Researcher: The target, a Bacteroidota protein containing an RNA polymerase alpha subunit C-terminal domain, mixes exposed tyrosines and leucines with lysines and arginines. How does a helical minibinder cover the greasy patches while satisfying the charges beside them?

The target sequence is: MESYYYTIVGYLKSAHFIANNMKKPAIARDLLNYELIESGLSSRLKLLAIAKKENINIENVLEKKHKRQNKRIESIYNLKVPTRLKNILIHQGINSIEELSKYTRKQALTFRNAGNKSIDKLESFMAQYGIFFKS

The starting binder is: SLFSLKEFKQIEEVISEQAPVFEKKDKELIKTGASDDEVLDFLESRMDKVVEESRKKGYSNQVIDKIKDLVAVLELPMIISIAKHRQNN

Folding the sequences together gives this model.
């Protein structure tokens, strides 16, 4: 199996060449978004097809990976935050920290029992996971 | 929204740095006979470190999200390579 690591880098370098050397940055940015998304998806689909064709069993490790990701992001009950912040999120029906990116800070201030100090603490906690309120 | 030229360079630099790291670690994990849990522990730690380093450099959330997507794409070749070697040995 050839290394697909350099395939992704190659696509990035081609888009950079169009933007920087051909002086067509708008075209390069459109192509970059298309190339990065489609190449990533295409490479993933090709790799999954190869694994299936060669009978390489990766289903169990992929399932375990998915379960780990869900536990890390989606479970509010496993978060080490003050009970007050947990209760605010529970009252809103928010079950994972990732869901908070759907709300602006102004919207979060309307949560039951939420105030500026509580939301400041929540923002600080969210930042540890790379999650931010919608602008 | 589209990335600026500066943001594109940020993404390219991080991914160019990570691809060789994954390739080298792939070979190390195969040689040591790493378990599924050891592979997943590495992938999670690598992702956390990439996000932390990007955040320290002041990259925007949009850039960091794209970097995470691409780093995740790089993980699948490692997973397949390790599984293939286990089945052949």
């Amino acid at each position: 199996m050839e290394s697909y690591y350099y395939t992704i880098v190659g696509y990035l370098k081609s888009a950079h060449f169009i933007a920087n050397n051909m002086k067509k940055p708008a075209i390069a940015r459109d192509l970059l978004n298309y190339e990065l998304i489609e190449s990533g998806l295409s490479s993933r689909l090709k790799l999954l097809a190869i694994a299936k064709k060669e009978n390489i069993n990766i289903e169990n490790v992929l399932e375990k990976k998915h379960k780990r990701q869900n536990k890390r992001i989606e479970s509010i009950y496993n978060l080490k935050v003050p009970t007050r912040l947990k209760n605010i999120l529970i009252h809103q029906g928010i079950n994972s920290i990732e869901e908070l990116s759907k709300y602006t800070r102004k919207q979060a201030l309307t949560f039951r029992n939420a105030g500026n100090k509580s939301i400041d603490k929540l923002e600080s906690f969210m930042a540890q996971y790379g999650i931010f309120f919608k602008s | 929204s589209l990335f600026s030229l500066k943001e594109f360079k940020q993404i390219e630099e991080v991914i160019s740095e990570q691809a060789p790291v994954f390739e080298k670690k792939d070979k190390e994990l195969i040689k040591t006979g790493a378990s599924d849990d050891e592979v997943l522990d590495f992938l999670e730690s690598r992702m956390d470190k990439v996000v932390e380093e990007s955040r320290k450099k002041g990259y925007s959330n949009q850039v960091i999200d794209k970097i995470k997507d691409l780093v995740a794409v790089l993980e699948l070749p490692m997973i397949i390579s390790i599984a293939k070697h286990r089945q052949n040995n």

Modeller: Every structure and outcome here is computed, and none is confirmed by experiment. Substitutions are always in the binder, and each variant is compared with the parent, the best design so far.

Researcher: Q87 hydrogen-bonds to the backbone of target N55 and N57 and rests on I56. Does binding rise after Q87W?

Modeller: No, it is predicted to fall, and the parent stays. No reliable complex emerges; tryptophan probably cannot replace the amide's backbone bonds.

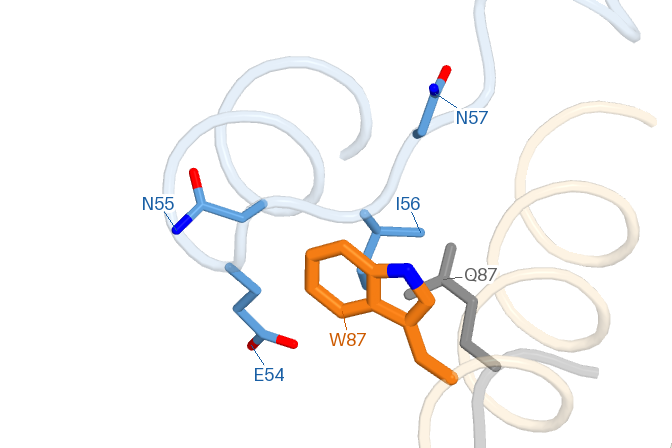
Q87W beside target E54, N55, I56 and N57, with the old side chain gray, the new one orange and target residues blue. Throughout, dashed lines are the polar contacts of just the one model drawn; the text counts only contacts that most of the models share.

Researcher: R55, in helix 2, has no lasting target contact. Would R55I be worth keeping?

Modeller: Not especially; predicted binding barely changes. Isoleucine finds no steady partner either, which may explain the indifference.

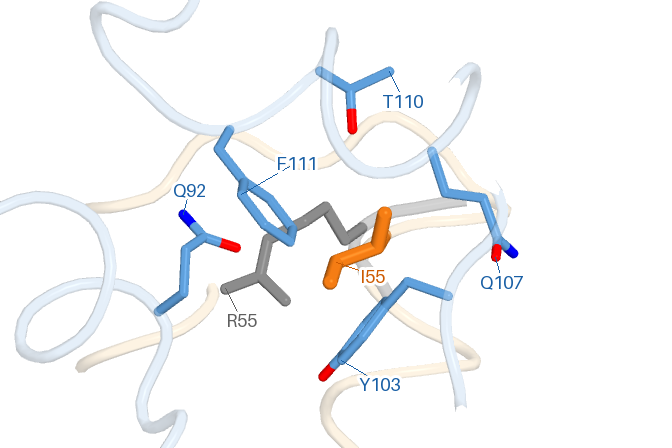
R55I near target Q92, Y103 and F111, with the old binder laid onto the new pose.

Researcher: L2, in the opening loop, leans on target R29. Is L2E an improvement?

Modeller: No, it is modelled as on par. The glutamate touches target N33 and forms no salt bridge with R29.

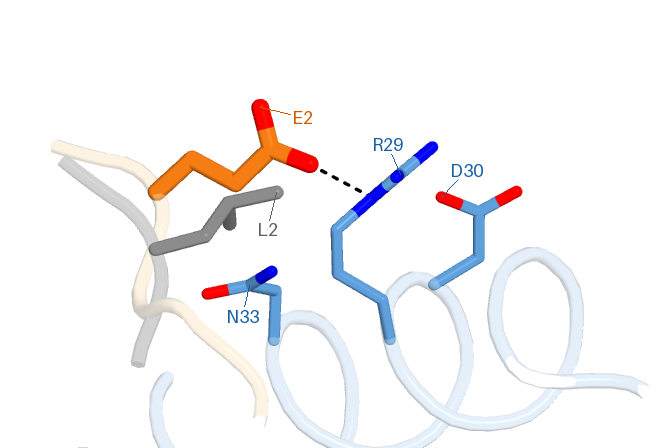
L2E with target R29, D30 and N33.

Researcher: E44, in helix 2, forms a salt bridge with target R68. Is E44Y a gain, loss or wash?

Modeller: A predicted loss, with no dependable placement on the target. This parent may rely on that charge pair.

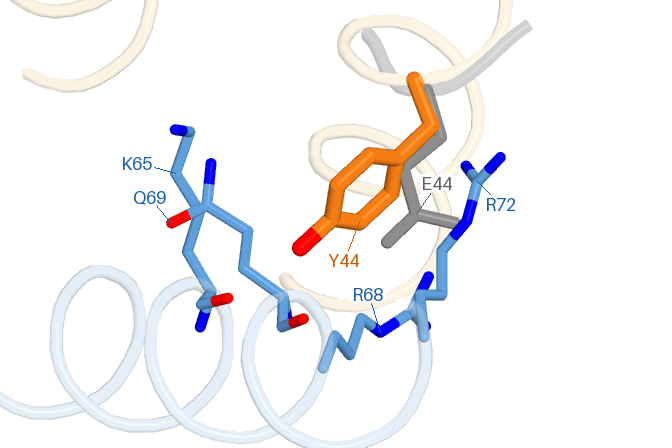
E44Y near target K65, R68, Q69 and R72, with the variant laid onto the earlier design's pose.

Researcher: F8, in helix 1, sits against target L12 and L32. Can I order F8M without losing binding?

Modeller: Yes, predicted binding holds steady. Methionine meets target A28, R29 and L32, so a flexible hydrophobe seems adequate.

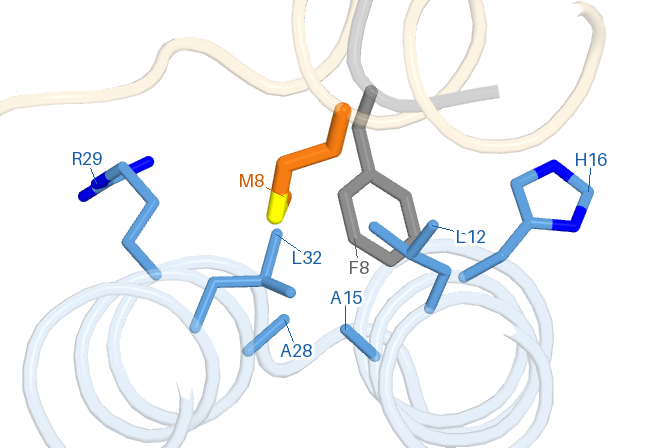
F8M among target L12, A28, R29 and L32.

Researcher: Does binding get worse or better if that same phenylalanine changes by F8L?

Modeller: Neither, by prediction, so F8 stays. Leucine retains target L32, again suggesting that the ring is dispensable.

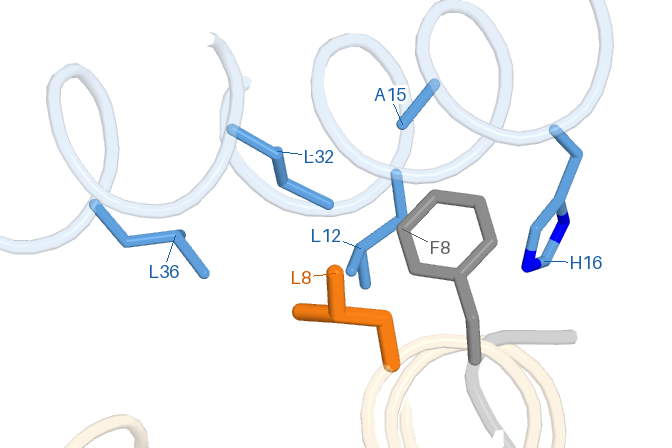
F8L with target L12, H16, L32 and L36.

Researcher: E12 touches target L12 and hydrogen-bonds to H16, while binder L40 lies against target V61, K64, K65 and R68. Does binding rise after E12R with L40Q?

Modeller: No, the prediction falls sharply and gives no trustworthy pose. Either substitution could be responsible.

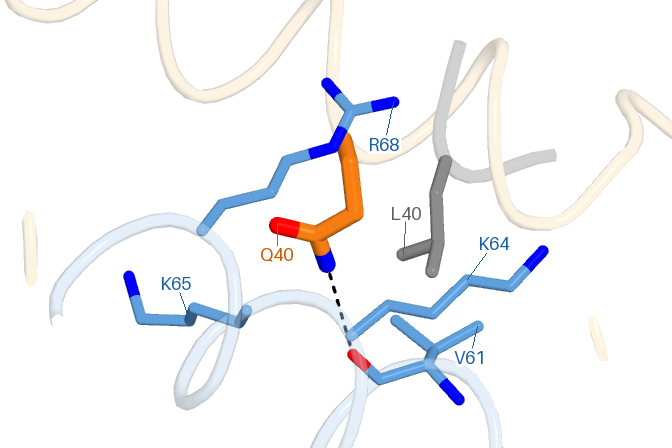
L40Q with target V61, K64, K65 and R68.

Researcher: Would L40Q be worth keeping alongside D48E, at a position without steady contacts?

Modeller: No, predicted binding declines steeply, again without a credible complex. L40Q is the shared suspect, though never isolated. Leucine probably suits the hydrocarbon stems of those lysines and arginine better than glutamine does.

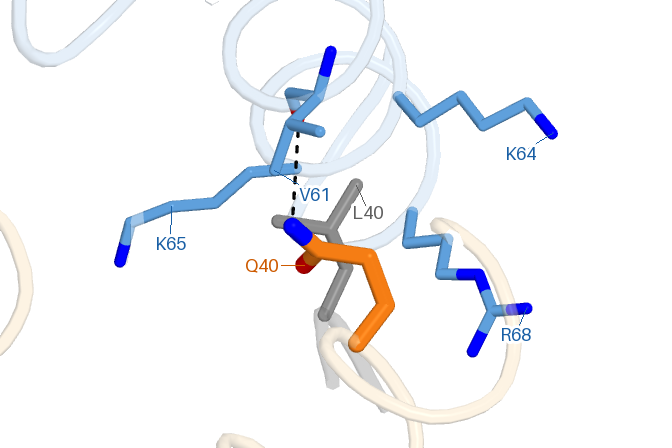
L40Q facing target V61, K64, K65 and R68.

Researcher: Is E12L, replacing the glutamate bonded to target H16, an improvement?

Modeller: Yes, a predicted improvement, and it becomes the parent. The pose shifts, and leucine only grazes target A15, H16, A19 and L32. Removing a charge from this largely nonpolar patch may matter more than those light contacts.

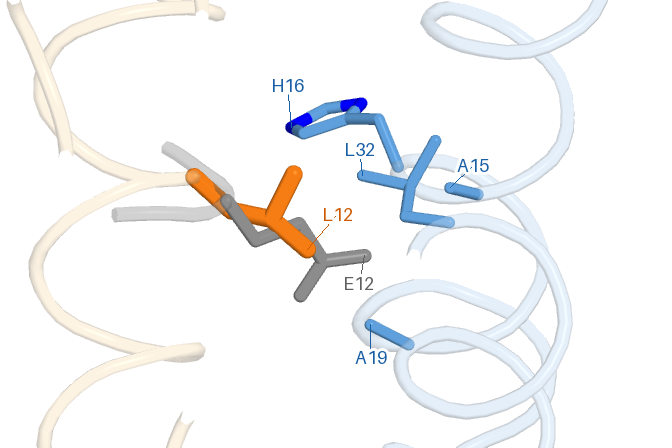
E12L near target A15, H16, A19 and L32, with the old binder laid onto the new pose.

Researcher: E44 still pairs with target R68, and binder K68 has no steady partner. E44D with K68M: gain, loss or wash?

Modeller: A computed loss, so neither is kept. Aspartate bridges target R68 and R72, and methionine stays unengaged. The contacts don't explain the decline.

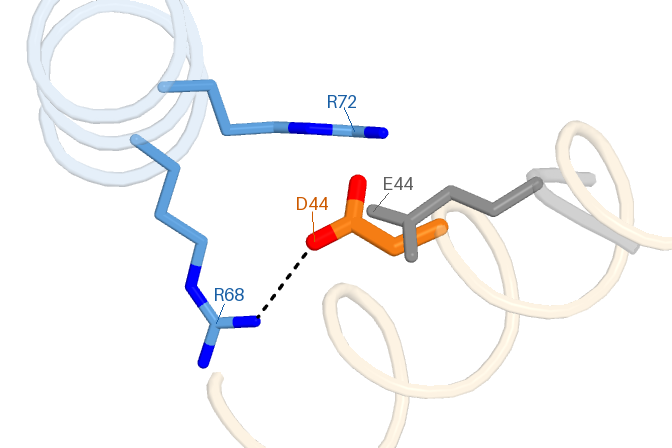
E44D with target R68 and R72.

Researcher: P77, in helix 3, rests on target Y5 and L47. Can I order P77N without losing binding?

Modeller: Yes, binding is predicted to improve greatly, making this the parent. The pose shifts, and asparagine adds target Y4 to those contacts. Proline lacks a backbone NH and distorts helices, so removing it may let this one settle.

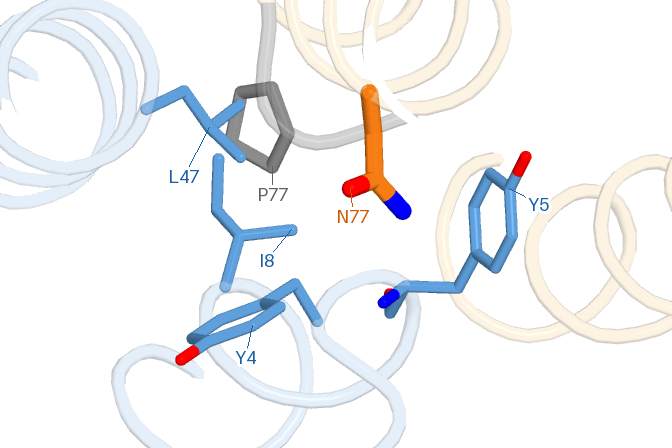
P77N with target Y4, Y5, I8 and L47.

Researcher: L74 touches target Y5, and binder N77 touches target Y4, Y5 and L47. Worse or better with L74W and N77M?

Modeller: Most likely neither, as modelled. Both keep those contacts; tryptophan bonds to the target Y4 backbone and methionine reaches M1, while binder Q87 loses its backbone bonds. This fits proline's removal mattering more than asparagine itself.

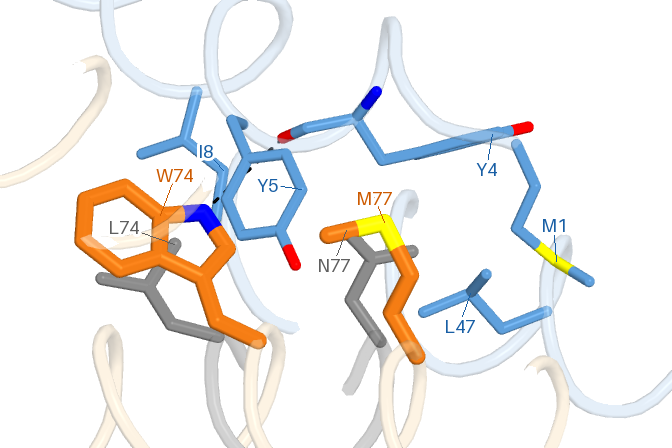
N77M and L74W with target M1, Y4, Y5 and L47.

Researcher: K66, in helix 3, touches target L36 and hydrogen-bonds to its backbone. Does binding rise after K66R?

Modeller: No, it falls in the prediction. Arginine keeps both interactions, but binder D69 loses its salt bridge to target R44. The bulkier group may disturb its surroundings, though the cause is unclear.

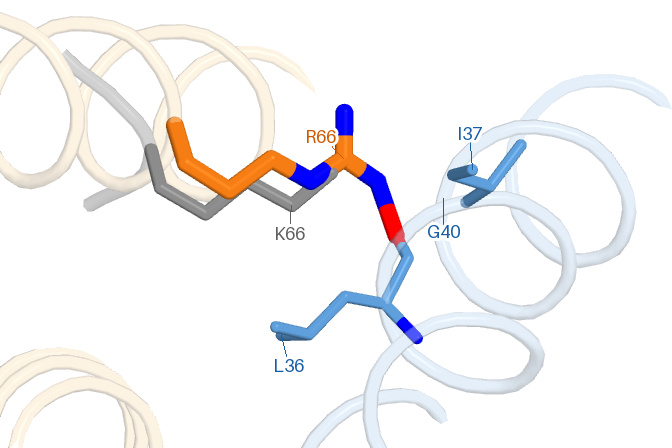
K66R with target L36, I37 and G40.

Researcher: E44 now bridges target R68 and R72. Would E44Y be worth keeping in this parent?

Modeller: Not especially; computed binding hardly moves. Tyrosine lies along target K65, R68, Q69 and R72, bonding to the K65 and Q69 backbone. It hurt the earlier prediction, so its effect apparently depends on the surrounding interface.

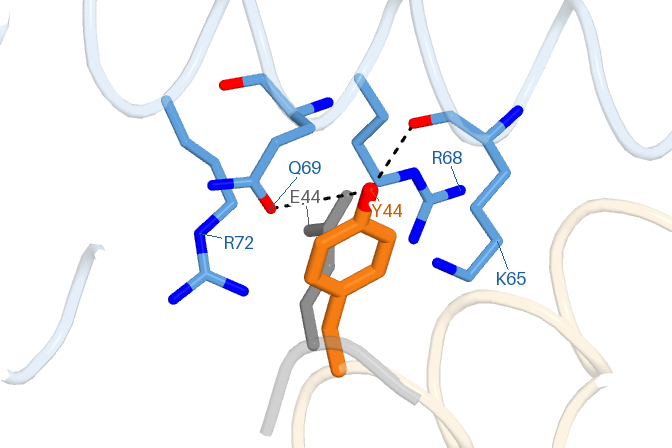
E44Y with target K65, R68, Q69 and R72.

Researcher: D48 now forms a salt bridge with target R72. Is D48R an improvement?

Modeller: No, it is predicted to be on par. Arginine has no lasting contact, so that bridge appears expendable.

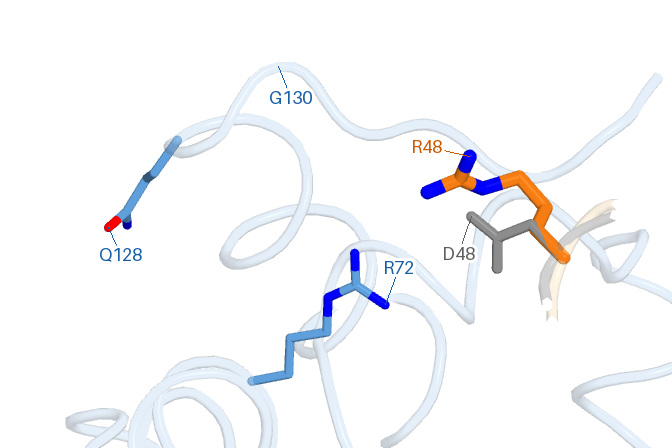
D48R near target R72, Q128 and G130.

Researcher: A72, in helix 3, just brushes target R44. A72W: gain, loss or wash?

Modeller: A predicted wash, leaving the parent unchanged. Tryptophan lies against target R44, but the added contact seems to buy nothing.

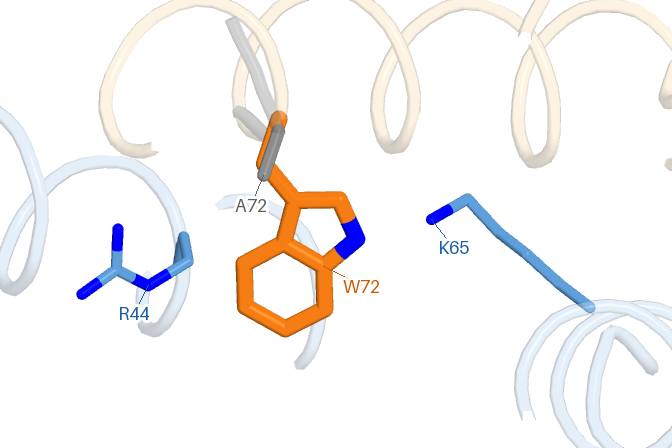
A72W with target R44 and K65.

Researcher: S16, in helix 1, grazes target V9 and K13, and binder loop residue S60 grazes target S135. Can I order S16N with S60Y without losing binding?

Modeller: Yes, predicted binding improves, and both are kept. Asparagine meets target V9 and hydrogen-bonds to K13, while tyrosine has no steady partner. The longer polar reach is a plausible cause, but neither substitution is isolated.

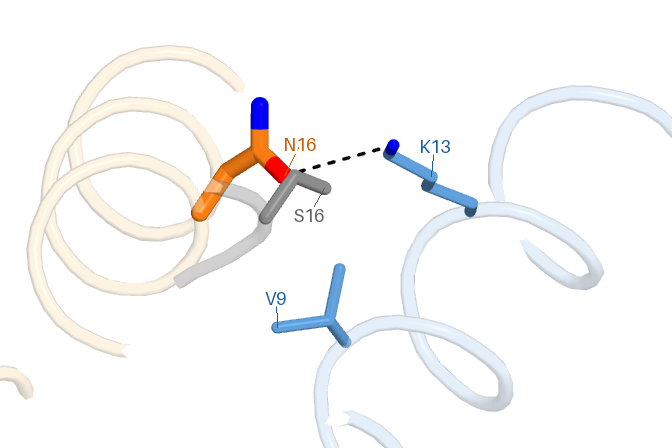
S16N with target V9 and K13.

Researcher: Which design is best overall?

Modeller: That one, carrying E12L, S16N, S60Y and P77N. Its interface is confidently modelled, and its predicted binding is far better than at the start.

Its sequence is: SLFSLKEFKQILEVINEQAPVFEKKDKELIKTGASDDEVLDFLESRMDKVVEESRKKGYYNQVIDKIKDLVAVLELNMIISIAKHRQNN

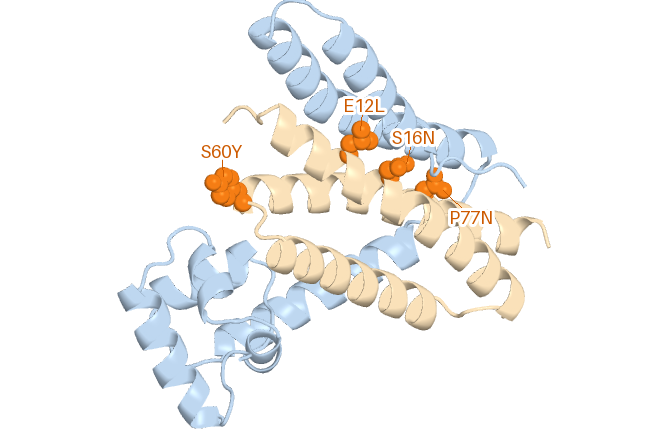
The final complex, with the target pale blue, the binder pale orange and side chains that differ from the start as orange spheres.

Researcher: What does this target want from a binder?

Modeller: The predictions favor hydrophobes at binder positions 8 and 12, facing target L12, H16 and L32, perhaps with an amide at 16 for target K13. They favor asparagine, or possibly methionine, at 77 against target Y4, Y5 and L47. Nearby, binder L76 and I80 cover target L47, and binder E23 and D26 hydrogen-bond to the target tyrosines, though these go unvaried.

Along target K64, K65 and R68, the favored design has leucine at 40 flanked by acidic D37, D41 and E44. It also retains lysine at 66 and glutamine at 87 for bonds to the target backbone.

The predictions argue against glutamate at 12, proline at 77, arginine at 66, tryptophan at 87 and probably glutamine at 40. Changes at 44 are risky, and extra bulk at 72 brings no expected gain.